Mutations in a nanobody against a cold-shock protein

The target was a cold-shock protein, from a family of small beta-barrel proteins. The site spanned several strands, the neighboring loops and the C-terminal tail, and mixed charged side chains with a few nonpolar ones.

Target sequence: METGTVKWFSPAEGYGFVEPDNGEDDVFLHHSEVPDEDLEEGDRLEFEVEETEKGLNATNIQPITGQPEW

Starting nanobody sequence: QLQLVESGGGLVQAGGSLRLSCTASGSPIYMGWFRQGPGKEREFVASILWSRGSTYYADSVKGRFTISRDNAKNTLYLQMNSLKSEDTAVYYCAALVLTPGGRLERHWGKGTRVTVSS

Predicted structure:
């Protein structure tokens, strides 16, 4: 389970990217993996990373409900 | 560089109210309030996720303090009600800002003093 910040998400296109806190490559977000809400720049997510033929995909996406490490 | 400017501190009698403000010069991911009482370590008070406005509070202030934000003014607020002498502290605005590497970087304001007299 990783955490990150939404870099951008296009509601019209149904996809975007999340930037992981650990500094790894951006991870693809598809609307089919997002429970109910559109995403926007600056949203905080928990997710798992699945490696596919086309790259890294976020799965098991949930909004972060706790506070960050300060 | 992100700048945080607090205001609203002062002297208030126990049971009173005070509102703190903090204006940010950048685009934070989170903002929050911390405080440091005499002879104590700095402690968490409240935080807010800037994008959605979800909030989190320390147990000692729940029900008495309310954190909020005004996105248009890029300003964080702390409404402090039912103040007690134990709330006497320097209150610090804090922000977490996204860096190019994806990490959140913490920034502090200079603080504003709140004194609660009995």
């Amino acid at each position: 389970m990783e955490t990150g910040t939404v870099k951008w998400f296009s509601p019209a296109e149904g996809y975007g990217f999340v930037e992981p806190d650990n500094g790894e490559d951006d991870v693809f977000l598809h609307h089919s993996e997002v429970p109910d809400e559109d995403l926007e720049e600056g949203d905080r997510l928990e997710f798992e990373v699945e490696e596919t033929e086309k790259g890294l995909n976020a799965t098991n996406i949930q909004p972060i409900t706790g506070q960050p490490e300060w | 560089q992100l700048q945080l400017v607090e205001s609203g501190g002062g002297l208030v009698q126990a049971g009173g109210s005070l509102r703190l403000s903090c204006t940010a010069s950048g685009s934070p991911i989170y903002m929050g309030w911390f405080r440091q009482g005499p002879g104590k370590e700095r402690e968490f008070v409240a935080s807010i996720l800037w994008s959605r406005g979800s909030t989190y509070y320390a147990d000692s202030v729940k029900g008495r303090f309310t954190i909020s934000r005004d996105n248009a003014k890029n300003t964080l607020y702390l409404q402090m009600n039912s103040l007690k002498s134990e709330d006497t502290a320097v209150y610090y605005c804090a922000a977490l800002v996204l860096t190019p590497g994806g990490r959140l970087e913490r920034h502090w304001g200079k603080g504003t003093r709140v004194t609660v007299s009995s």

All structures and binding effects described here were computed, and none was measured.

In the starting model, the target's tail residues Gln67, Pro68 and Trp70 lay against a patch formed by binder Tyr30, Phe34, Phe44, Ser47, Tyr56, Ala94, Leu96 and Arg106. Binder Ser51 and Arg52 faced an acidic stretch of the target, from Asp38 to Asp43, while binder Leu98 and Gly102 reached the target's strands at Thr5 and Glu19. Each design was made from the running best, initially this nanobody, and compared with it.

Design 1 combined Leu96Arg and Gly102Asn. Leu96 had rested against target Pro68 and Trp70, and the Gly102 backbone had hydrogen-bonded to target Glu19. Against the running best, the pair likely lost on binding. The binder shifted, with Arg96 forming a salt bridge to target Glu19 and a hydrogen bond to the backbone of target Glu69, while the Asn102 backbone bonded to target Lys7. These polar links may not have repaid the lost nonpolar contact with the tail, although neither mutation was isolated.

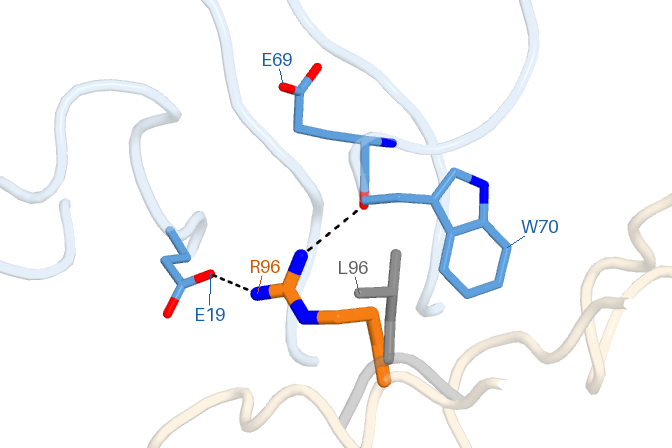
Leu96Arg near target Glu19, Glu69 and Trp70, with the old side chain gray, the new one orange and target residues blue. Here and below, any dashes link polar atoms that lie close in one sampled model; the text counts only contacts that most of the models share.

Design 2 made Arg106Trp. The arginine had lain against target Trp70 and hydrogen-bonded to its backbone. Basically, the mutation pushed predicted binding far downward. No reliable pose emerged, so there were no new contacts to read. A rigid indole probably could not reproduce the reach and hydrogen bonding of arginine at the target's chain end.

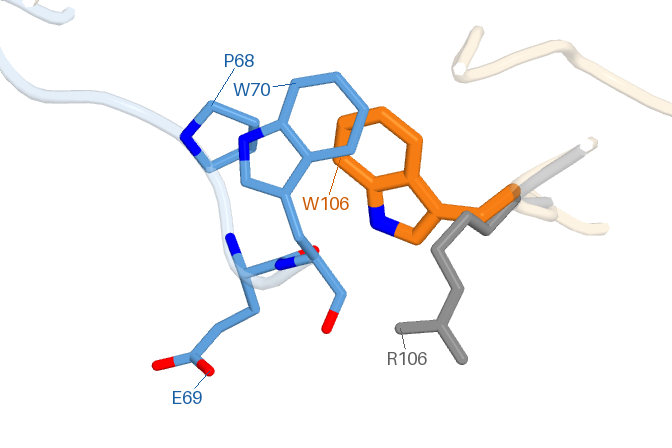
Arg106Trp, overlaid on the earlier pose, near target Pro68, Glu69 and Trp70.

Design 3 carried Arg52Leu. Arg52 had formed salt bridges with target Glu40 and Asp43 and a hydrogen bond to the backbone of target Asp38. Owing to this mutation, the modelled complex weakened sharply, and the binder's placement became uncertain. Leucine offers neither charge nor side-chain hydrogen bonds, which presumably suited this acidic loop poorly.

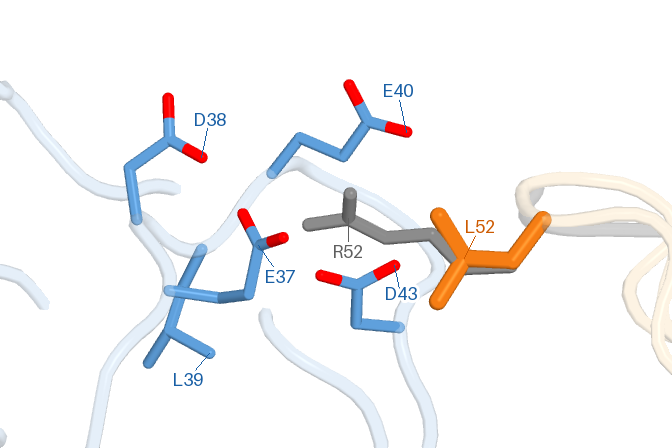
Arg52Leu, overlaid on the earlier pose, near target Asp38, Glu40 and Asp43.

Design 4 paired Tyr30Ile with Leu104Lys. Tyr30 had contacted target Arg44, Pro68 and Trp70, whereas Leu104 had only grazed target Thr5 and Arg44. With both in place, the binder was predicted to underperform the running best by a wide margin. It found no dependable pose. Losing the aromatic ring beside the tail, or bringing a positive charge near target Arg44, could each have contributed.

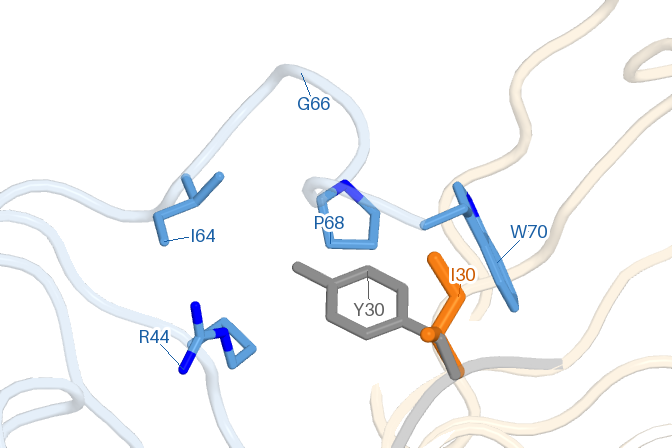
Tyr30Ile, overlaid on the earlier pose, near target Arg44, Pro68 and Trp70.

Design 5 joined Leu96Trp and Leu104Glu, replacing the leucine on target Pro68 and Trp70 and the one skirting target Thr5 and Arg44. Per the model, binding moved steeply downward relative to the running best. The complex was too uncertain to interpret. Tryptophan may have crowded the tail, but its effect could not be separated from that of the glutamate.

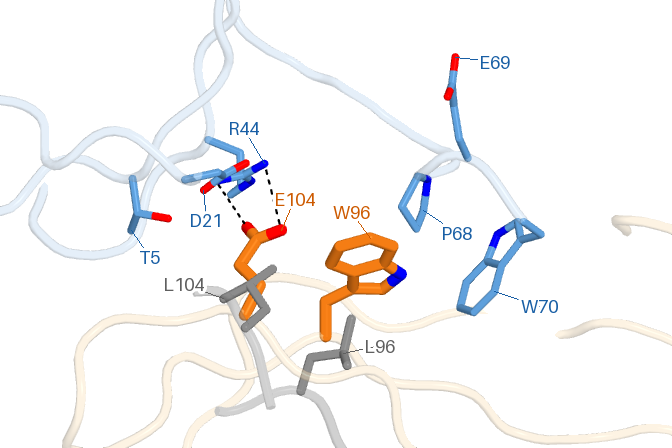
Leu96Trp and Leu104Glu with target Thr5, Arg44, Pro68 and Trp70.

Design 6 combined Arg52Val and Gly102Phe. Arg52 had engaged the target's acidic loop, and the Gly102 backbone had bonded to target Glu19. Against the running best, the pair likely lost heavily on binding. No trustworthy arrangement was found. As with leucine at position 52, the missing charge was a plausible cause, and a bulky ring in place of glycine may have added strain.

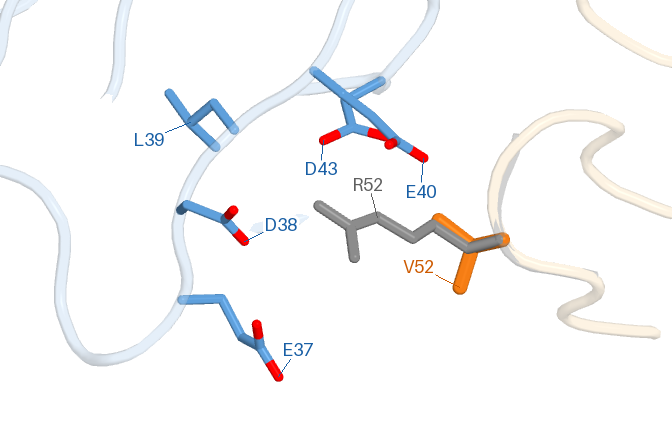
Arg52Val, overlaid on the earlier pose, near target Asp38, Glu40 and Asp43.

Design 7 made Arg52Gly, at the residue that had bridged target Glu40 and Asp43. Basically, this pushed computed binding downward. Glycine only brushed target Glu40, and binder Tyr30, Ser51 and Leu98 lost their respective contacts with target Arg44, Asp43 and Thr5. The missing salt bridges probably mattered, though the contacts did not explain why glycine cost less than leucine.

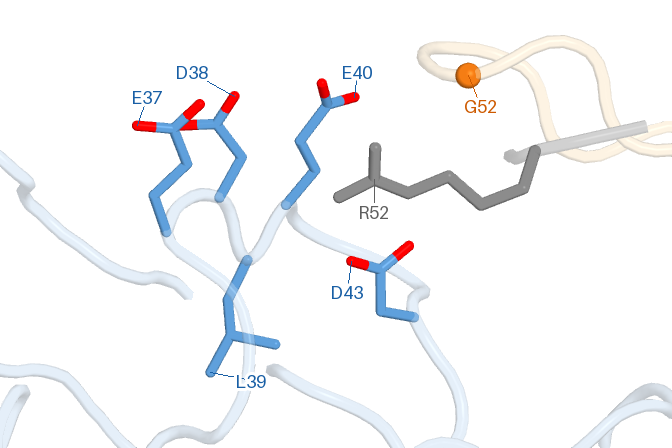
Arg52Gly with target Asp38, Glu40 and Asp43.

Design 8 paired Thr99Arg with Leu104Trp. Thr99 had scarcely reached target Glu19, and Leu104 had been similarly loose against target Thr5 and Arg44. After these mutations, the modelled complex stayed about as strong as before. Arg99 remained peripheral, while Trp104 settled against target Thr5 and Pro68. Elsewhere, binder Ile29 and Tyr30 left target Arg44, and binder Leu49 gained target Gly42. Gains and losses may have cancelled, and the starting nanobody remained the running best.

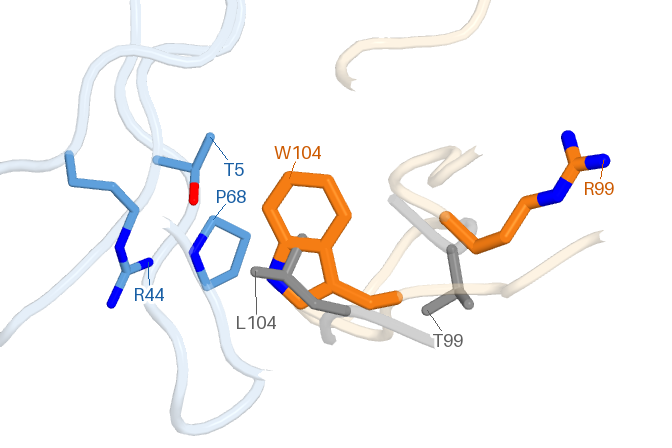
Leu104Trp and Thr99Arg with target Thr5, Arg44 and Pro68.

Design 9 carried Ser51Ala. The serine had hydrogen-bonded to target Asp43. With alanine in place, the binder was predicted to outperform the running best, and the mutation was kept. Ala51 made only glancing contact with target Gly42, but binder Arg52, Tyr56 and Leu98 gained contacts with target Gly42, Gly66 and Asp21, respectively, as some others lapsed. The serine's bond may have been worth less than the cost of stripping water from its hydroxyl.

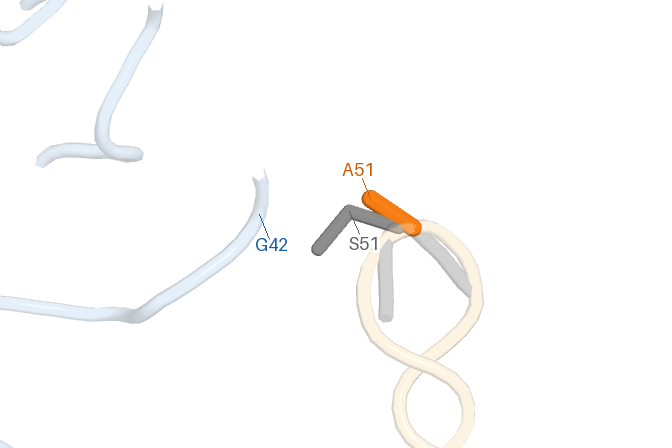
Ser51Ala beside target Gly42, with the old binder overlaid on the new pose.

Design 10 made Ala94Tyr. The alanine had sat directly against target Trp70. Per the model, binding moved far downward relative to the running best. The binder could not be placed with confidence. The small methyl group probably left room for the target's indole, and tyrosine would have competed for that space.

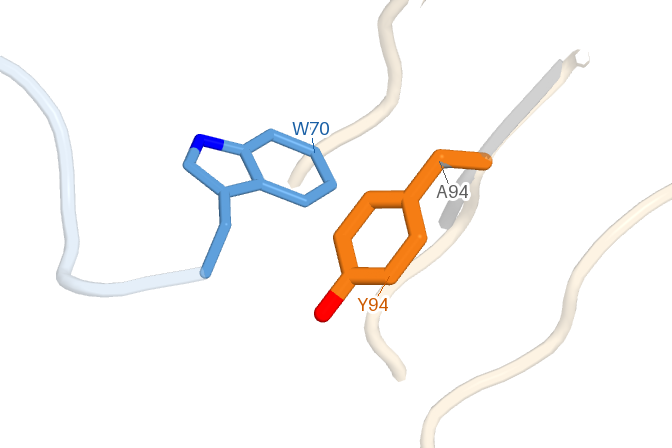
Ala94Tyr, overlaid on the earlier pose, beside target Trp70.

Design 11 carried Arg52Asn. In the running best, Arg52 touched target Gly42 and formed salt bridges with target Glu40 and Asp43. Against that design, the mutation likely lost on binding. Asn52 kept the Gly42 contact and hydrogen-bonded to Asp43, but a neutral amide apparently replaced only part of what the long, charged arginine supplied.

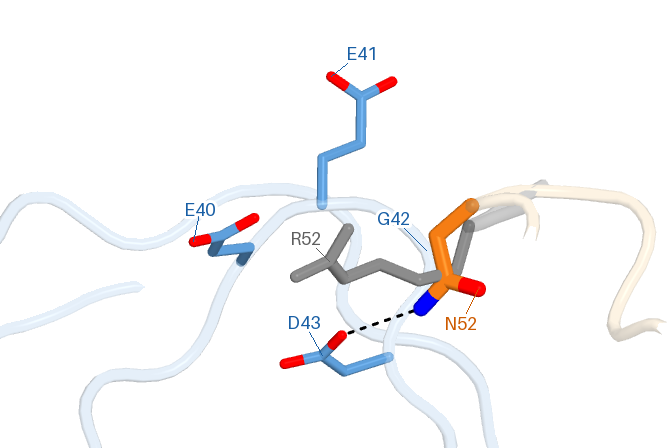
Arg52Asn with target Glu40, Gly42 and Asp43.

Design 12 made Tyr56Thr. The tyrosine had lain along target Gly66 and Gln67 and hydrogen-bonded to the Gly66 backbone. Basically, the mutation pushed expected binding sharply downward. Thr56 retained only Gln67, and the binder shifted toward target Glu41 and Gly42, losing contacts with target Arg44 and the salt bridge to target Glu40. Threonine was probably too short to hold the base of the tail.

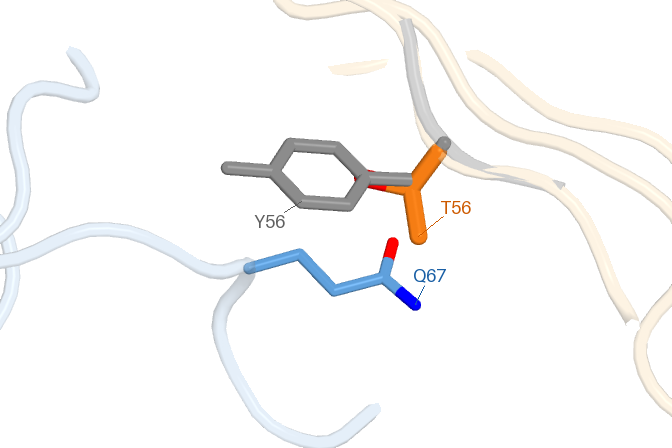
Tyr56Thr beside target Gln67, with the old binder overlaid on the new pose.

Design 13 carried Gly102Gln. By then, the glycine only skimmed target Asp21 and Asn22. Owing to the mutation, the predicted complex weakened greatly. Gln102 leaned on target Asn22, and the contacts did not explain the loss. The binder's loop may have needed a backbone shape that glycine adopts most easily.

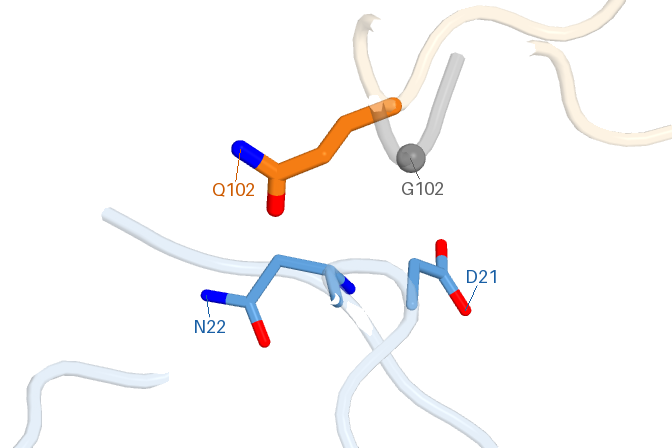
Gly102Gln with target Asp21 and Asn22.

Design 14 made Tyr30Lys, replacing a ring that had rested on target Pro68 and Trp70. With lysine in place, the binder was expected to fall far short of the running best. Its position on the target was unresolved. Like the isoleucine of design 4, lysine lacks a flat aromatic face, which the target's proline and tryptophan rings probably favored.

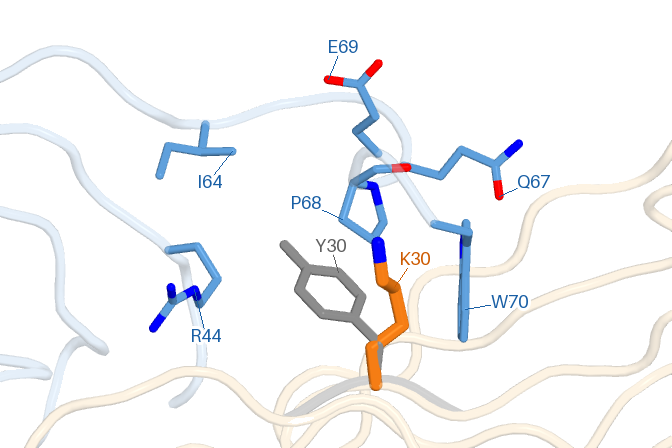
Tyr30Lys, overlaid on the earlier pose, near target Gln67, Pro68 and Trp70.

Design 15 carried Leu104Ile. The leucine had no consistent contact with the target in the running best. Per the model, binding moved upward, and the mutation was kept alongside Ser51Ala. In a shifted pose, Ile104 lay against target Thr5, Lys7 and Glu19, and its backbone hydrogen-bonded to Glu19. Binder Ile29 and Tyr30 gained target Glu41 and Gly42, while binder Arg52 lost its salt bridge to target Glu40. Design 12 had shown a similar shift, so the new strand contacts were the likelier source of the gain. Beta-branched isoleucine favors an extended backbone, which may have helped them form.

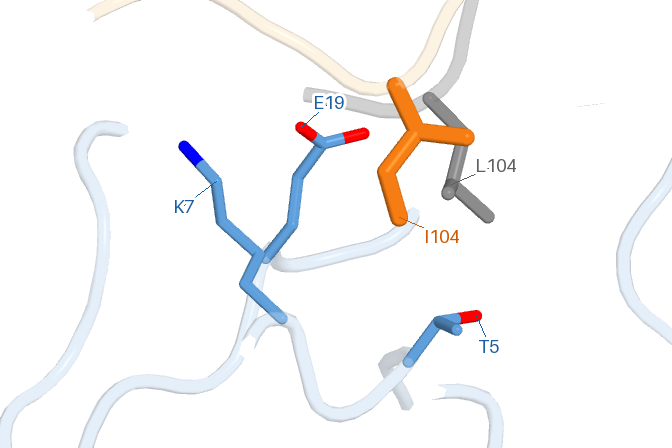
Leu104Ile near target Thr5, Lys7 and Glu19, with the old binder overlaid on the new pose.

Design 16 combined Pro28Val and Leu49Gln. Pro28 had just grazed target Glu41, and Leu49 had contacted target Gly42. Against the running best, the pair likely won on binding, and both were carried forward. Val28 stayed marginal, whereas Gln49 kept the Gly42 contact and added hydrogen bonds to target Asp43 and the backbone of target Glu41. An amide plausibly suited this polar surface better than leucine, though a contribution from Val28 could not be excluded.

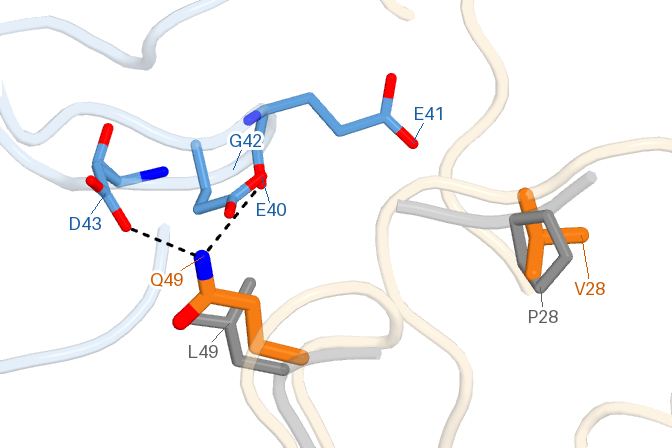
Leu49Gln and Pro28Val with target Glu41, Gly42 and Asp43.

Design 17 paired Leu98Ala with Ile104Leu. Leu98 had touched target Lys7, and Ile104 had covered target Thr5, Lys7 and Glu19. Basically, the pair pushed modelled binding far downward. Ala98 made no lasting contact, Leu104 hardly reached target Arg44, and a shift in pose drew binder Ile29 and Tyr30 off target Glu41 and Gly42. A lost grip on the strands fitted the preference for isoleucine in design 15, but the alanine's share was unknown.

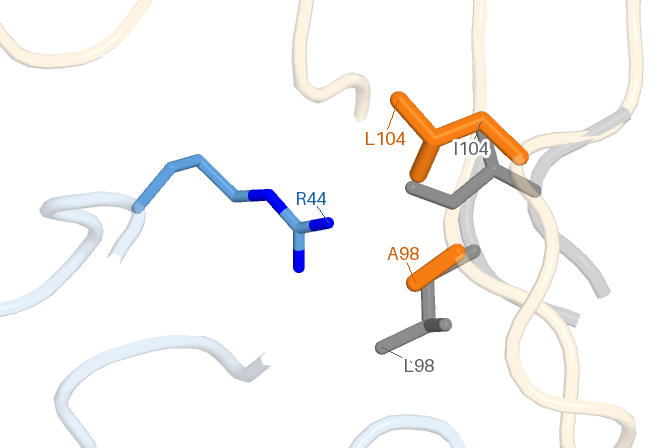
Ile104Leu and Leu98Ala with target Arg44, with the old binder overlaid on the new pose.

Design 18 made Gln49Arg. The glutamine had touched target Gly42 and bonded to target Asp43 and the Glu41 backbone. Owing to the mutation, the computed complex weakened severely. Arg49 gave up the Glu41 bond but formed a salt bridge with Asp43 and bonded to the backbone of target Gly66, and binder Arg52 regained its bridge to target Glu40. These contacts did not readily explain the loss. Another long cation near Arg52 may have been hard to accommodate.

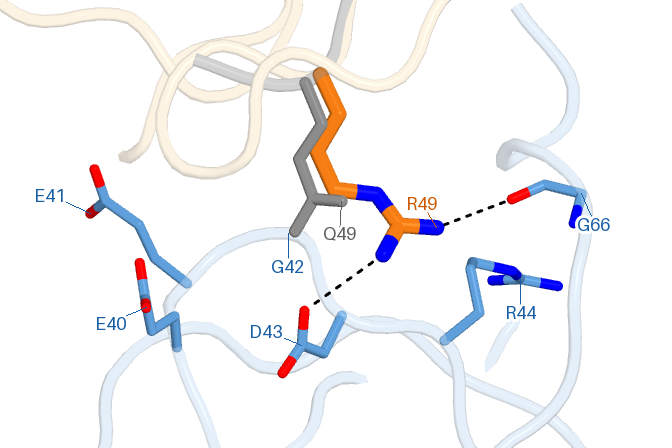
Gln49Arg with target Glu41, Gly42, Asp43 and Gly66.

Design 19 combined Gln49Asp and Leu98Trp. Gln49 had engaged target Glu41, Gly42 and Asp43, and Leu98 had leaned on target Lys7. With both in place, the binder was predicted to underperform the running best by far. Asp49 sat close to the like charge of target Asp43. Trp98 spread over target Thr5, Lys7 and Glu19 and bonded to target Glu41, while binder Gly102 lost its backbone bond to Lys7. Charge repulsion was a plausible cause, although the tryptophan may also have disturbed its loop.

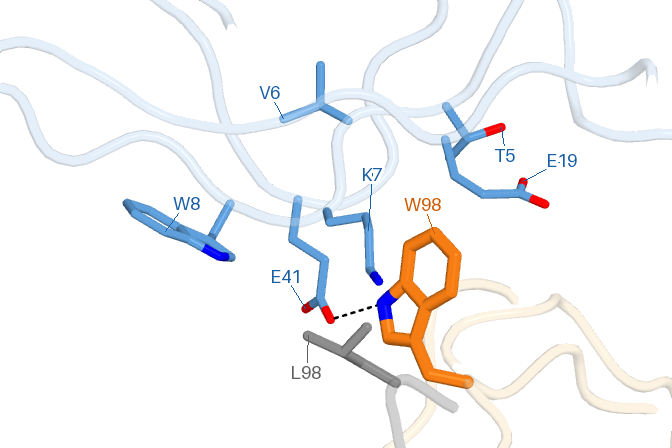
Leu98Trp with target Thr5, Lys7, Glu19 and Glu41.

The best overall was design 16, which carried Pro28Val, Leu49Gln, Ser51Ala and Leu104Ile. Its predicted binding was far better than that of the starting nanobody, and its interface was modelled with confidence.

Final nanobody sequence: QLQLVESGGGLVQAGGSLRLSCTASGSVIYMGWFRQGPGKEREFVASIQWARGSTYYADSVKGRFTISRDNAKNTLYLQMNSLKSEDTAVYYCAALVLTPGGRIERHWGKGTRVTVSS

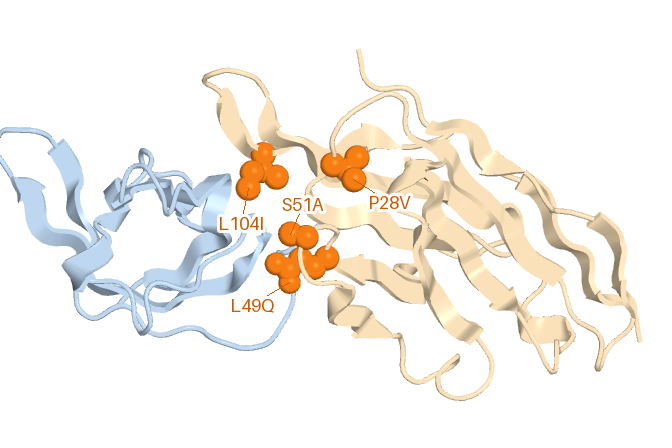
The whole final complex, with the target pale blue, the binder pale orange and side chains that differ from the start shown as orange spheres.

Taken together, the predictions favored a binder that held the target's tail, acidic loop and strands at once. Around target Gly66 to Trp70, they favored aromatic rings at binder positions 30 and 56, a small residue at 94 and arginine at 106. Leucine also seemed suited to 96, though it was only changed in pairs. At the acidic loop, they favored arginine at binder position 52, alanine over serine at 51 and a neutral amide at 49. On target Thr5, Lys7 and Glu19, they favored isoleucine at binder position 104 and glycine at 102, with weaker evidence for leucine at 98.

The predictions argued against adding bulk at binder positions 94 and 102, removing the rings at 30 and 56, and replacing either of those arginines. Designs with either charge at 49 also fared poorly, so even on this acidic surface an extra salt bridge did not guarantee better predicted binding.